Substitutions in a minibinder against the copper chaperone PCu(A)C

The target was the copper chaperone PCu(A)C from Roseibium, possibly a single domain of the full protein.

Target sequence: MLVFAFSMAPASAGDNHSAHGKALSGDLSIMAAMSPAPAPGVGSVAVYLTFSNKSDRDVQLVAAESPAFAMGHMHKTVMTDGIMTMEPVAQITVPVGGSVMFEPNGLHIMLMGPKQSFTAGDRFPLTLILDTGKQVDTHVSVVKPGEVMVHDHGSMKMN

Starting minibinder, 63 residues: SEEEELVNLALTLLQIARETGLLPDEGLKIKVKDKNGNEIVVDPASSNLTIKDIKEKVKKYFQ

Computed backbone of the complex, before any changes:
Amino acid sequence: MLVFAFSMAPASAGDNHSAHGKALSGDLSIMAAMSPAPAPGVGSVAVYLTFSNKSDRDVQLVAAESPAFAMGHMHKTVMTDGIMTMEPVAQITVPVGGSVMFEPNGLHIMLMGPKQSFTAGDRFPLTLILDTGKQVDTHVSVVKPGEVMVHDHGSMKMN
Amino acid sequence: SEEEELVNLALTLLQIARETGLLPDEGLKIKVKDKNGNEIVVDPASSNLTIKDIKEKVKKYFQ
């Protein structure tokens, strides 16, 4: 590559600050993804997880999908004046260096139209989609109903 | 369908409320909104609602 190894310029235009573009992809992570098994006759599941943004910019979650389900939505649970409300959430901002927790009394993912039955011990794939179209993949562990709540308060149910 | 989505949202919210220990309180109401602006309110304290009851309530809403 001569001085006109200018092809290094496209790579080097990326090399100085986007040579770590793969690292930016690896700076988004999903942890502790779990879902209580649905009761018989219930055609949807809630998914709980923690999403972490260790990249250099705010990111925005806009969708959640799984090939095991017909559709997915994000929701927020709010308690006001004796009313427990589940409202759709179109997007969630995760600040630079921050994280967001999806949990029973807060944000959660709803997956609807299961294409198979799920019982505790099963797993299924999940993809979170950013406003840029970037995707972050994980697997969700199906757990027994109630295990998520008991775990939060230091009381643990051993299988 | 929009009916089935609303049913499943309501049923899942009821499961969440039971798992968090919130439902036994008299007067607690459950409200579910979908992304299309459809919503239902369910009062579990007024009856022991079944999946069938919730499906019927939603069905009436879409008629």
């Amino acid at each position: 590559m001569l001085v006109f190894a200018f092809s290094m310029a496209p790579a080097s235009a990326g090399d100085n600050h986007s040579a770590h573009g793969k690292a930016l992809s690896g700076d988004l992570s999903i942890m502790a993804a779990m879902s209580p098994a649905p009761a018989p006759g219930v055609g949807s599941v809630a998914v709980y997880l923690t999403f972490s943004n260790k990249s250099d910019r705010d990111v925005q979650l806009v969708a959640a999908e799984s090939p095991a389900f017909a559709m997915g939505h994000m929701h927020k649970t709010v308690m006001t004046d004796g009313i427990m409300t589940m409202e759709p959430v179109a997007q969630i901002t995760v600040p630079v260096g921050g994280s967001v927790m999806f949990e029973p009394n807060g944000l959660h993912i709803m997956l609807m139209g299961p294409k198979q039955s799920f019982t505790a011990g099963d797993r299924f794939p999940l993809t979170l989609i950013l406003d840029t179209g970037k995707q972050v993949d994980t697997h969700v562990s199906v757990v027994k109903p109630g295990e998520v709540m008991v775990h939060d308060h230091g009381s643990m149910k051993m299988n | 369908s929009e009916e089935e989505e609303l049913v499943n949202l309501a049923l899942t919210l009821l499961q969440i409320a039971r798992e968090t220990g919130l439902l036994p309180d008299e007067g607690l109401k459950i409200k579910v909104k979908d992304k299309n602006g459809n919503e239902i309110v369910v009062d579990p304290a007024s009856s022991n609602l079944t999946i069938k009851d919730i499906k019927e309530k939603v069905k009436k809403y879409f008629q």

The site lay across several target strands and their adjoining loops. It included the target's stretch from P36 to Y48, its methionines M71, M84, M86, M110 and M112, its histidines H73, H75 and H108, and its helical residue P145. All structures and binding outcomes described here were computed, not measured.

Each trial modified the best design so far, called the parent. Residues belong to the binder unless marked as the target's. The starting design could not be placed reliably on the target, so its residues had no assignable contacts.

1. E19→K reversed a charge in the first helix, at a glutamate with no known partner. Against the target, the variant was predicted to perform about on par with the parent, and it was not kept. Its placement remained uncertain, suggesting that a positive charge here was not enough to define an interface.

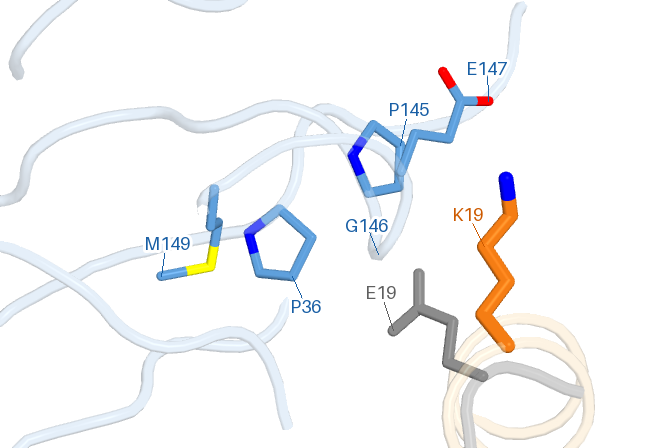
E19→K near target P36, P145 and E147, with the old side chain in gray, the new one in orange and target residues in blue. Each close-up shows one of several predicted models, with close polar atoms joined by dashes; the text follows the consensus of the predictions, so the two can differ.

2. L11→F + K31→W put aromatic rings into the first helix and first strand, where neither original residue had defined contacts. The pair seemed to hurt predicted binding and was dropped. No reliable binding mode emerged, and the effects of the two substitutions could not be separated.

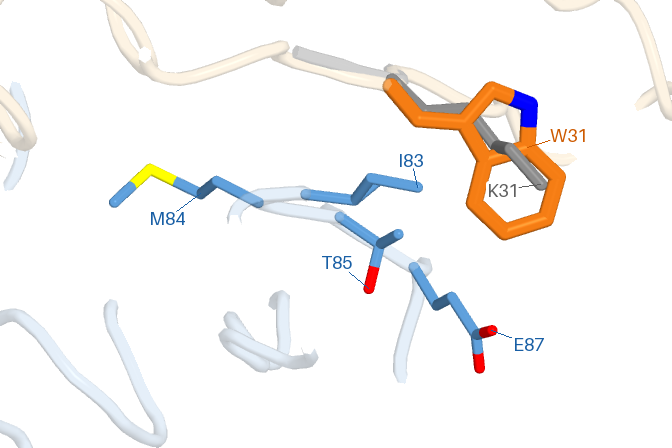
K31→W with target I83, M84, T85 and E87.

3. E19→R replaced the same unassigned helix glutamate with arginine. Modelled binding suffered, and the parent stayed. The complex was still unresolved, so no contacts explained why arginine fared worse than lysine had.

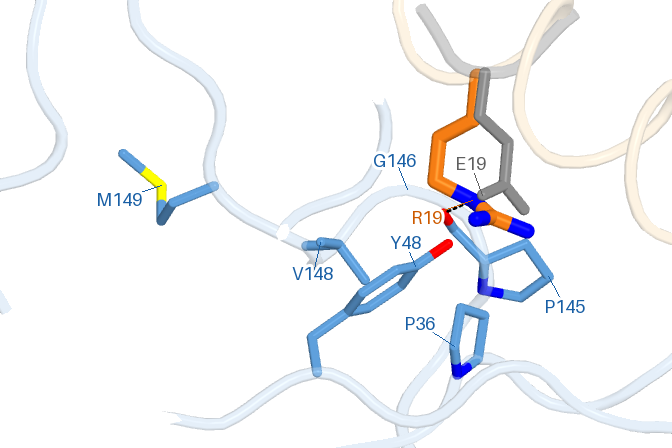
E19→R with target P36, Y48, P145 and V148.

4. A17→D placed a carboxylate in the first helix, at an alanine with no established partner. Judged against the parent, the computed effect on binding was a reduction, and the substitution was discarded. The binder again lacked a dependable position. Aspartate favors helices much less than alanine does, which may have contributed.

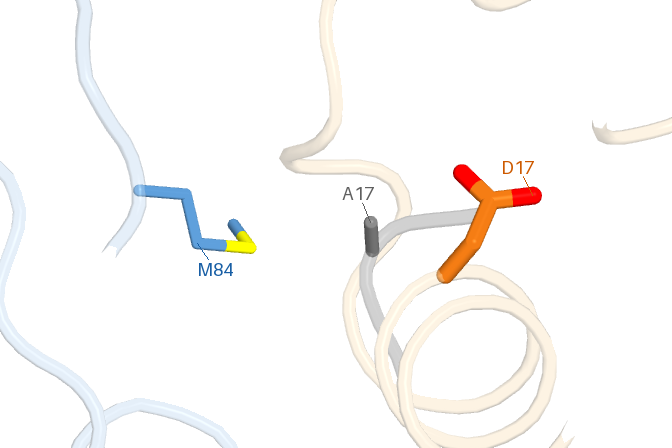
A17→D with target M84.

5. V32→W greatly enlarged a first-strand side chain whose contacts were unknown. The prediction read as a loss for binding, so valine stayed. There was no trustworthy interface to inspect, though an indole might have fitted poorly into space shaped for a small, branched residue.

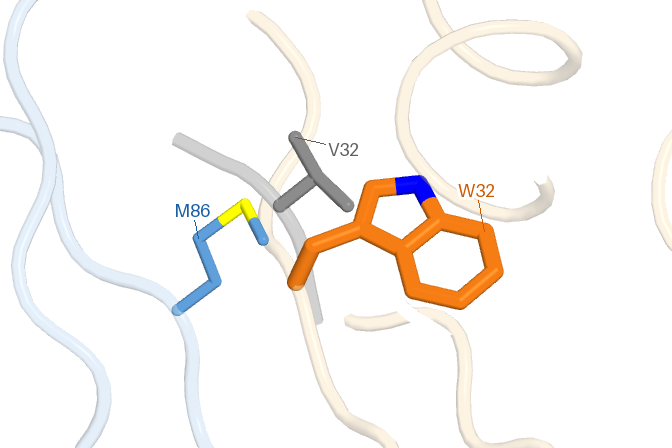
V32→W with target M86.

6. I30→E exchanged a hydrophobic strand residue, also without assigned contacts, for an acidic one. Compared with the parent, the predicted outcome was a loss, and the variant was set aside. Its docking remained doubtful. Giving up a nonpolar, strand-favoring side chain was a plausible cost.

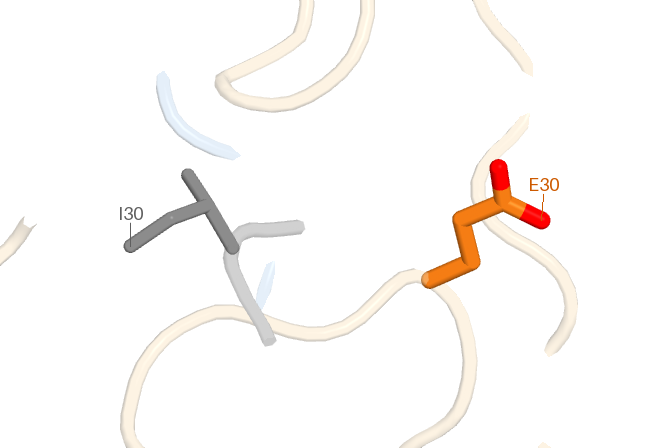
I30→E, with the old binder laid onto the new pose and no target residue near enough to draw.

7. Q15→E + K29→R added a negative charge to the first helix and kept a positive one in the loop before the first strand. Neither old residue had a known partner. The variant was predicted to perform worse than the parent and was not retained. It found no settled orientation, and either substitution could have been responsible.

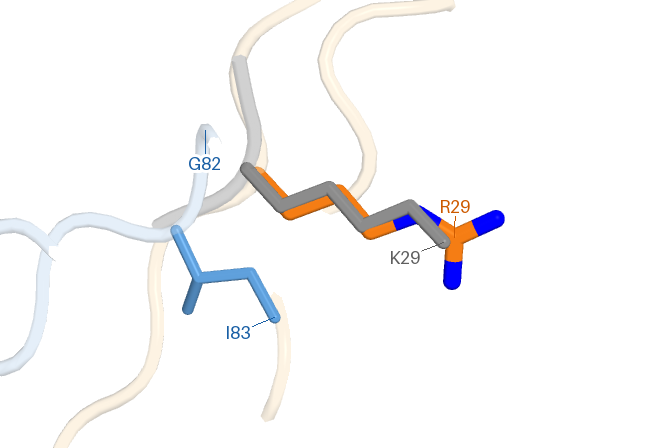
K29→R with target G82 and I83.

8. E19→K + K33→W combined the earlier charge reversal with a tryptophan in the first strand, again at positions without defined contacts. The combination appeared to hurt modelled binding and was dropped. Placement was still unreliable. Since E19→K alone had been roughly neutral, suspicion fell on K33→W, although it was not tested separately.

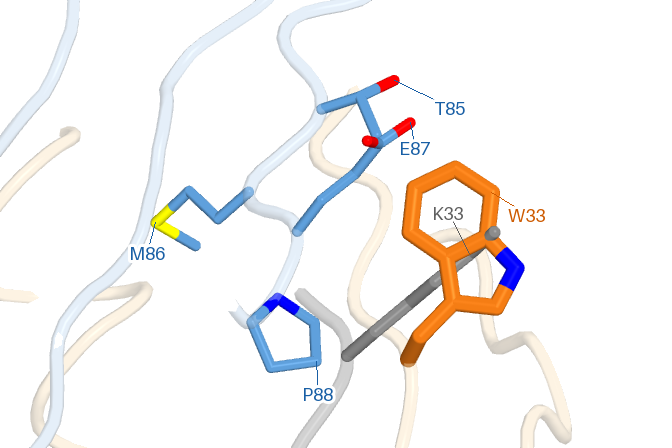
K33→W with target T85, M86, E87 and P88.

9. Q15→M replaced a helix amide of unknown role with a nonpolar side chain of similar length. Predicted binding suffered, and glutamine was retained. The model gave no dependable contacts to account for the decline.

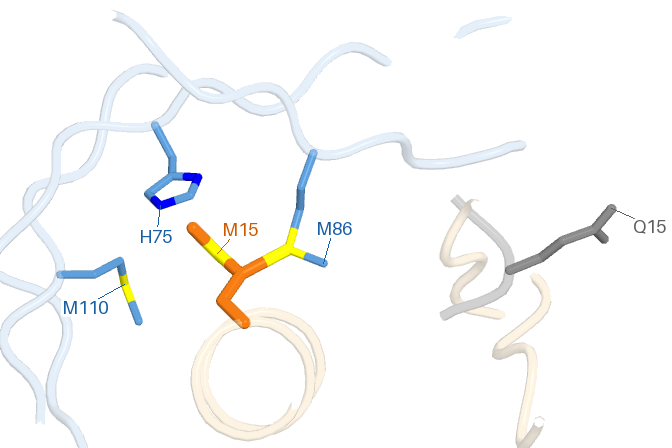
Q15→M with target H75, M86 and M110, the old binder laid onto the new pose.

10. Q15→D put a short, acidic side chain at the same unassigned position. Its computed effect, judged against the parent, was a reduction in binding, and the starting design remained the parent. The complex stayed ill defined. With both methionine and aspartate faring worse, glutamine's neutral amide may have been useful in this background.

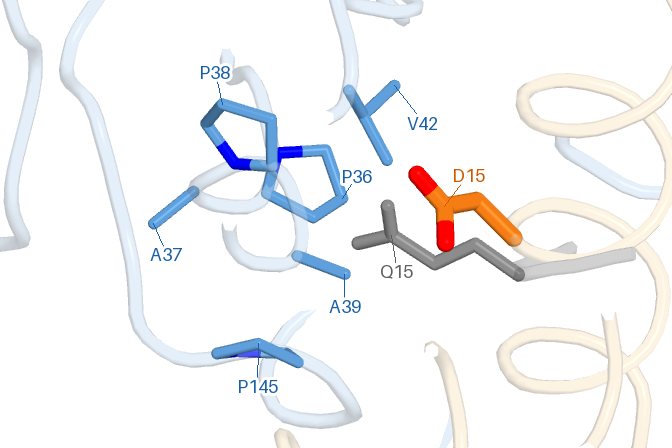
Q15→D with target P36, A37, A39 and V42.

11. K29→P replaced the flexible loop lysine just before the first strand, which had no assignable contacts, with proline. The prediction read as a gain for binding, and the variant became the parent. The binder could now be placed, with its first helix against the target and P29 just grazing target I83 and M84. Such light contact seemed too little to explain the gain. More likely, the proline ring restricted the loop backbone and helped align the following strand with the target's.

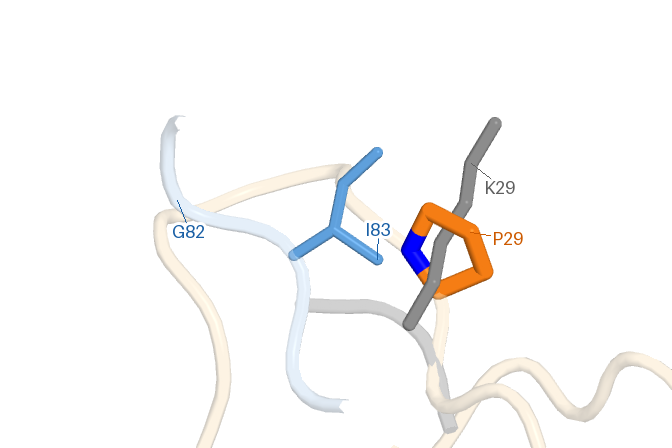
K29→P with target G82 and I83.

12. N8→E + L9→K introduced adjacent, opposite charges into the first helix. In the new parent, N8 rested against target G43 and hydrogen-bonded to its backbone, while the backbone of N8 bonded to target S44. L9 lay against target H75, M110 and M112. Relative to the parent, the predicted outcome was a large loss, and the pair was rejected. The defined binding mode disappeared. Both a polar anchor and a nonpolar contact had probably been disturbed, but this trial could not apportion the damage.

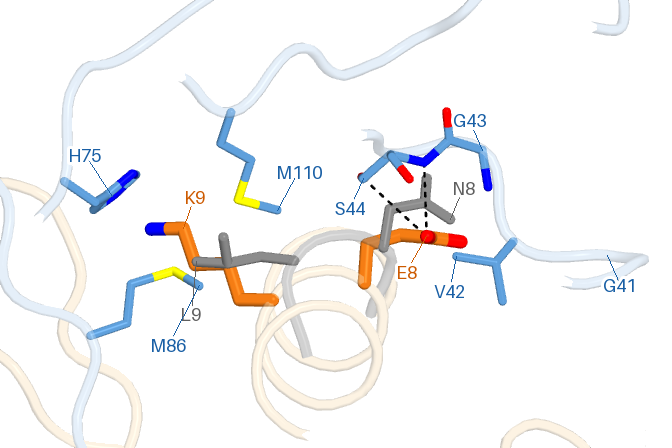
N8→E + L9→K with target G43, S44, H75 and M110.

13. L9→K alone changed the leucine that sat against target H75, M110 and M112. The variant was predicted to perform far worse than the parent, so leucine stayed. Even with N8 intact, the binder could no longer be placed reliably. The likely reason was the cost of burying a charged amine against methionines and a histidine, which offered no countercharge.

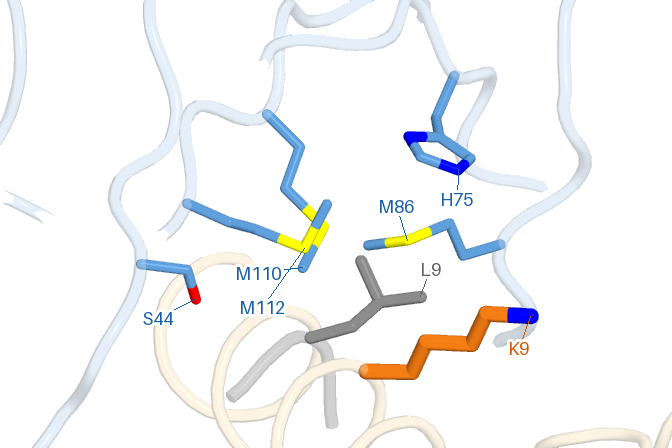
L9→K with target H75, M86, M110 and M112.

14. E19→L + K55→R made a first-helix position nonpolar and exchanged one basic residue for another in the second helix. E19 had only brushed target P36, P145 and G146, and K55 had no consistent target contact. Predicted binding improved greatly, and both substitutions joined P29 in the parent. L19 settled against target P145, while R55 just reached target G41. The binder also shifted, bringing L13 onto target H75 and H108 and L14 onto target M86. In exchange, E5 left target M71 and M112, and Q15 lost its hydrogen bond to the backbone of target A37. Leucine plausibly suited the nonpolar proline ring better than the charged residues tried at position 19, but its contribution was not isolated from that of R55.

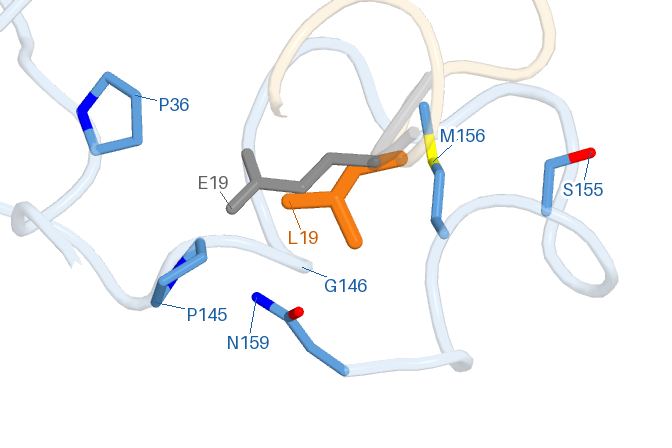
E19→L with target P36, P145, G146 and N159.

15. L6→M + I51→V made a conservative change in each helix. L6 had no persistent contact with the target, and I51 only skimmed target P40 and V42. The computed effect on binding was a large reduction, and the parent was kept. The variant had no reliable placement, which those sparse contacts did not explain. One or both residues may have supported the binder's own packing.

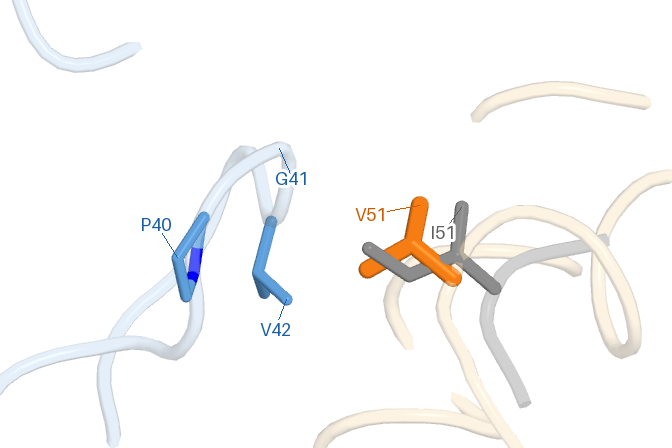
I51→V with target P40, G41 and V42.

16. A17→K + L19→F enlarged two side chains in the first helix. A17 had lightly touched target M86, and L19 had rested on target P145. The prediction amounted to a large loss for binding, and neither substitution was carried forward. K17 lay against target M84 and F19 still met target P145, but T12 lost its packing with target A46, L13 with target H75, and L14 with target M86. The added bulk may have kept the helix from seating closely, though neither substitution could be blamed individually.

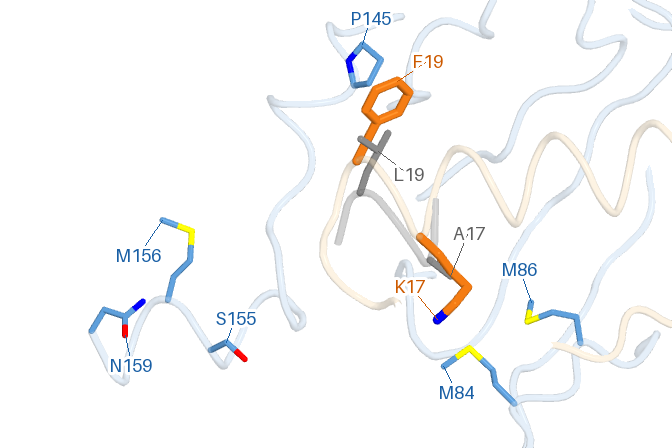
A17→K + L19→F with target M84, M86 and P145.

17. N8→E alone altered the asparagine that hydrogen-bonded to the backbone of target G43 and, through its own backbone, to target S44. With the parent as the comparison, the predicted outcome was a large loss, and asparagine stayed. The binder no longer held a defined position. Glutamate is longer, charged and lacks the amide's hydrogen-bond donor, so it probably could not reproduce the close fit to this target loop.

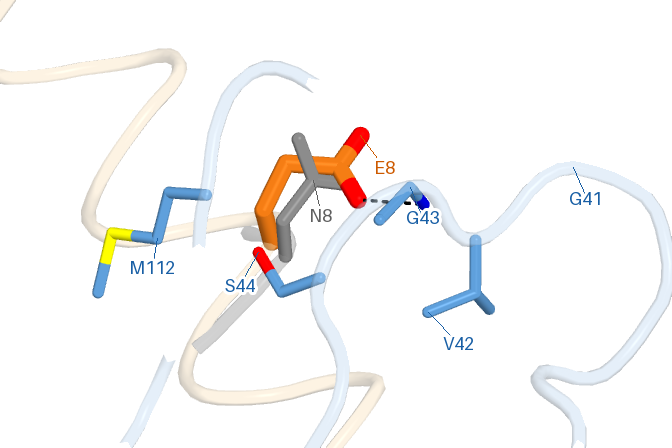
N8→E with target G41, V42, G43 and S44.

18. L9→K was repeated in the current parent, where the leucine contacted target H75 and M110. Against the target, the variant was predicted to perform far worse than the parent and was discarded. Reliable placement was lost again. The additional helix contacts from trial 14 apparently could not offset a charge at this position.

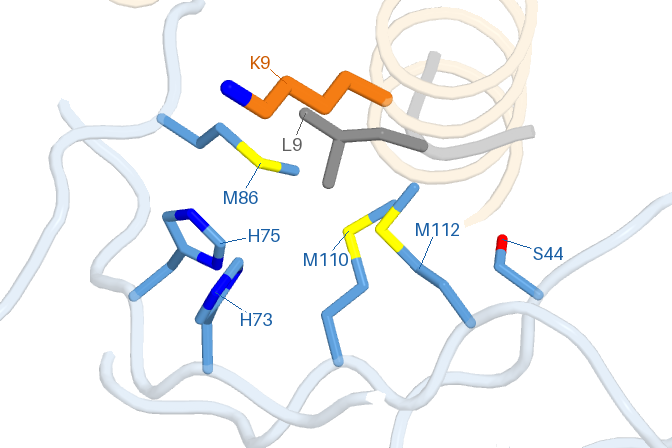
L9→K with target H73, H75, M86 and M110.

The best design overall came from trial 14 and carried E19→L + K29→P + K55→R. It was predicted to bind far better than the starting design, and its interface was modelled with confidence.

Final sequence: SEEEELVNLALTLLQIARLTGLLPDEGLPIKVKDKNGNEIVVDPASSNLTIKDIREKVKKYFQ

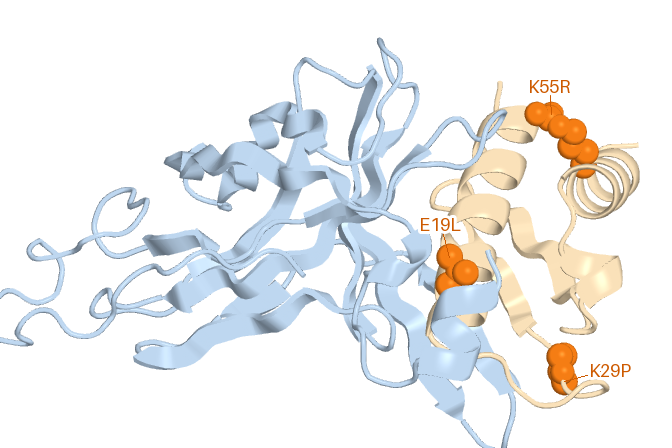
The whole final complex, with the target in pale blue, the binder in pale orange and the side chains of E19→L, K29→P and K55→R as orange spheres.

The predictions favored a helix with a mostly aliphatic face and well-placed, neutral polar anchors. N8 and T12 hydrogen-bonded to the target's G43 and S44 segment, with L11 alongside on target V42. L9, L13 and L14 together covered the patch formed by target H75, M86, H108 and M110. Farther along, I16 met target P36, Y48 and P104, L19 met target P145, and T20 and L22 gathered around target P104.

They also favored a strand paired with the target's own. P29, K31 and K33 made backbone hydrogen bonds along target M84 and M86, with proline apparently helping to set the strand's entry. I30 supplied nonpolar packing against those methionines, K33 formed a salt bridge with target E87, and K35 lay on target M71 and H73.

On this evidence, the preferred side chains were a short amide at position 8, leucine at 9, proline at 29 and probably leucine at 19, whose benefit was seen only together with R55. The predictions argued most clearly against glutamate at 8 and lysine at 9. They also disfavored enlarging positions 17 and 19 together, and showed that even a conservative pair of changes at 6 and 51, residues with little or no target contact, could be costly.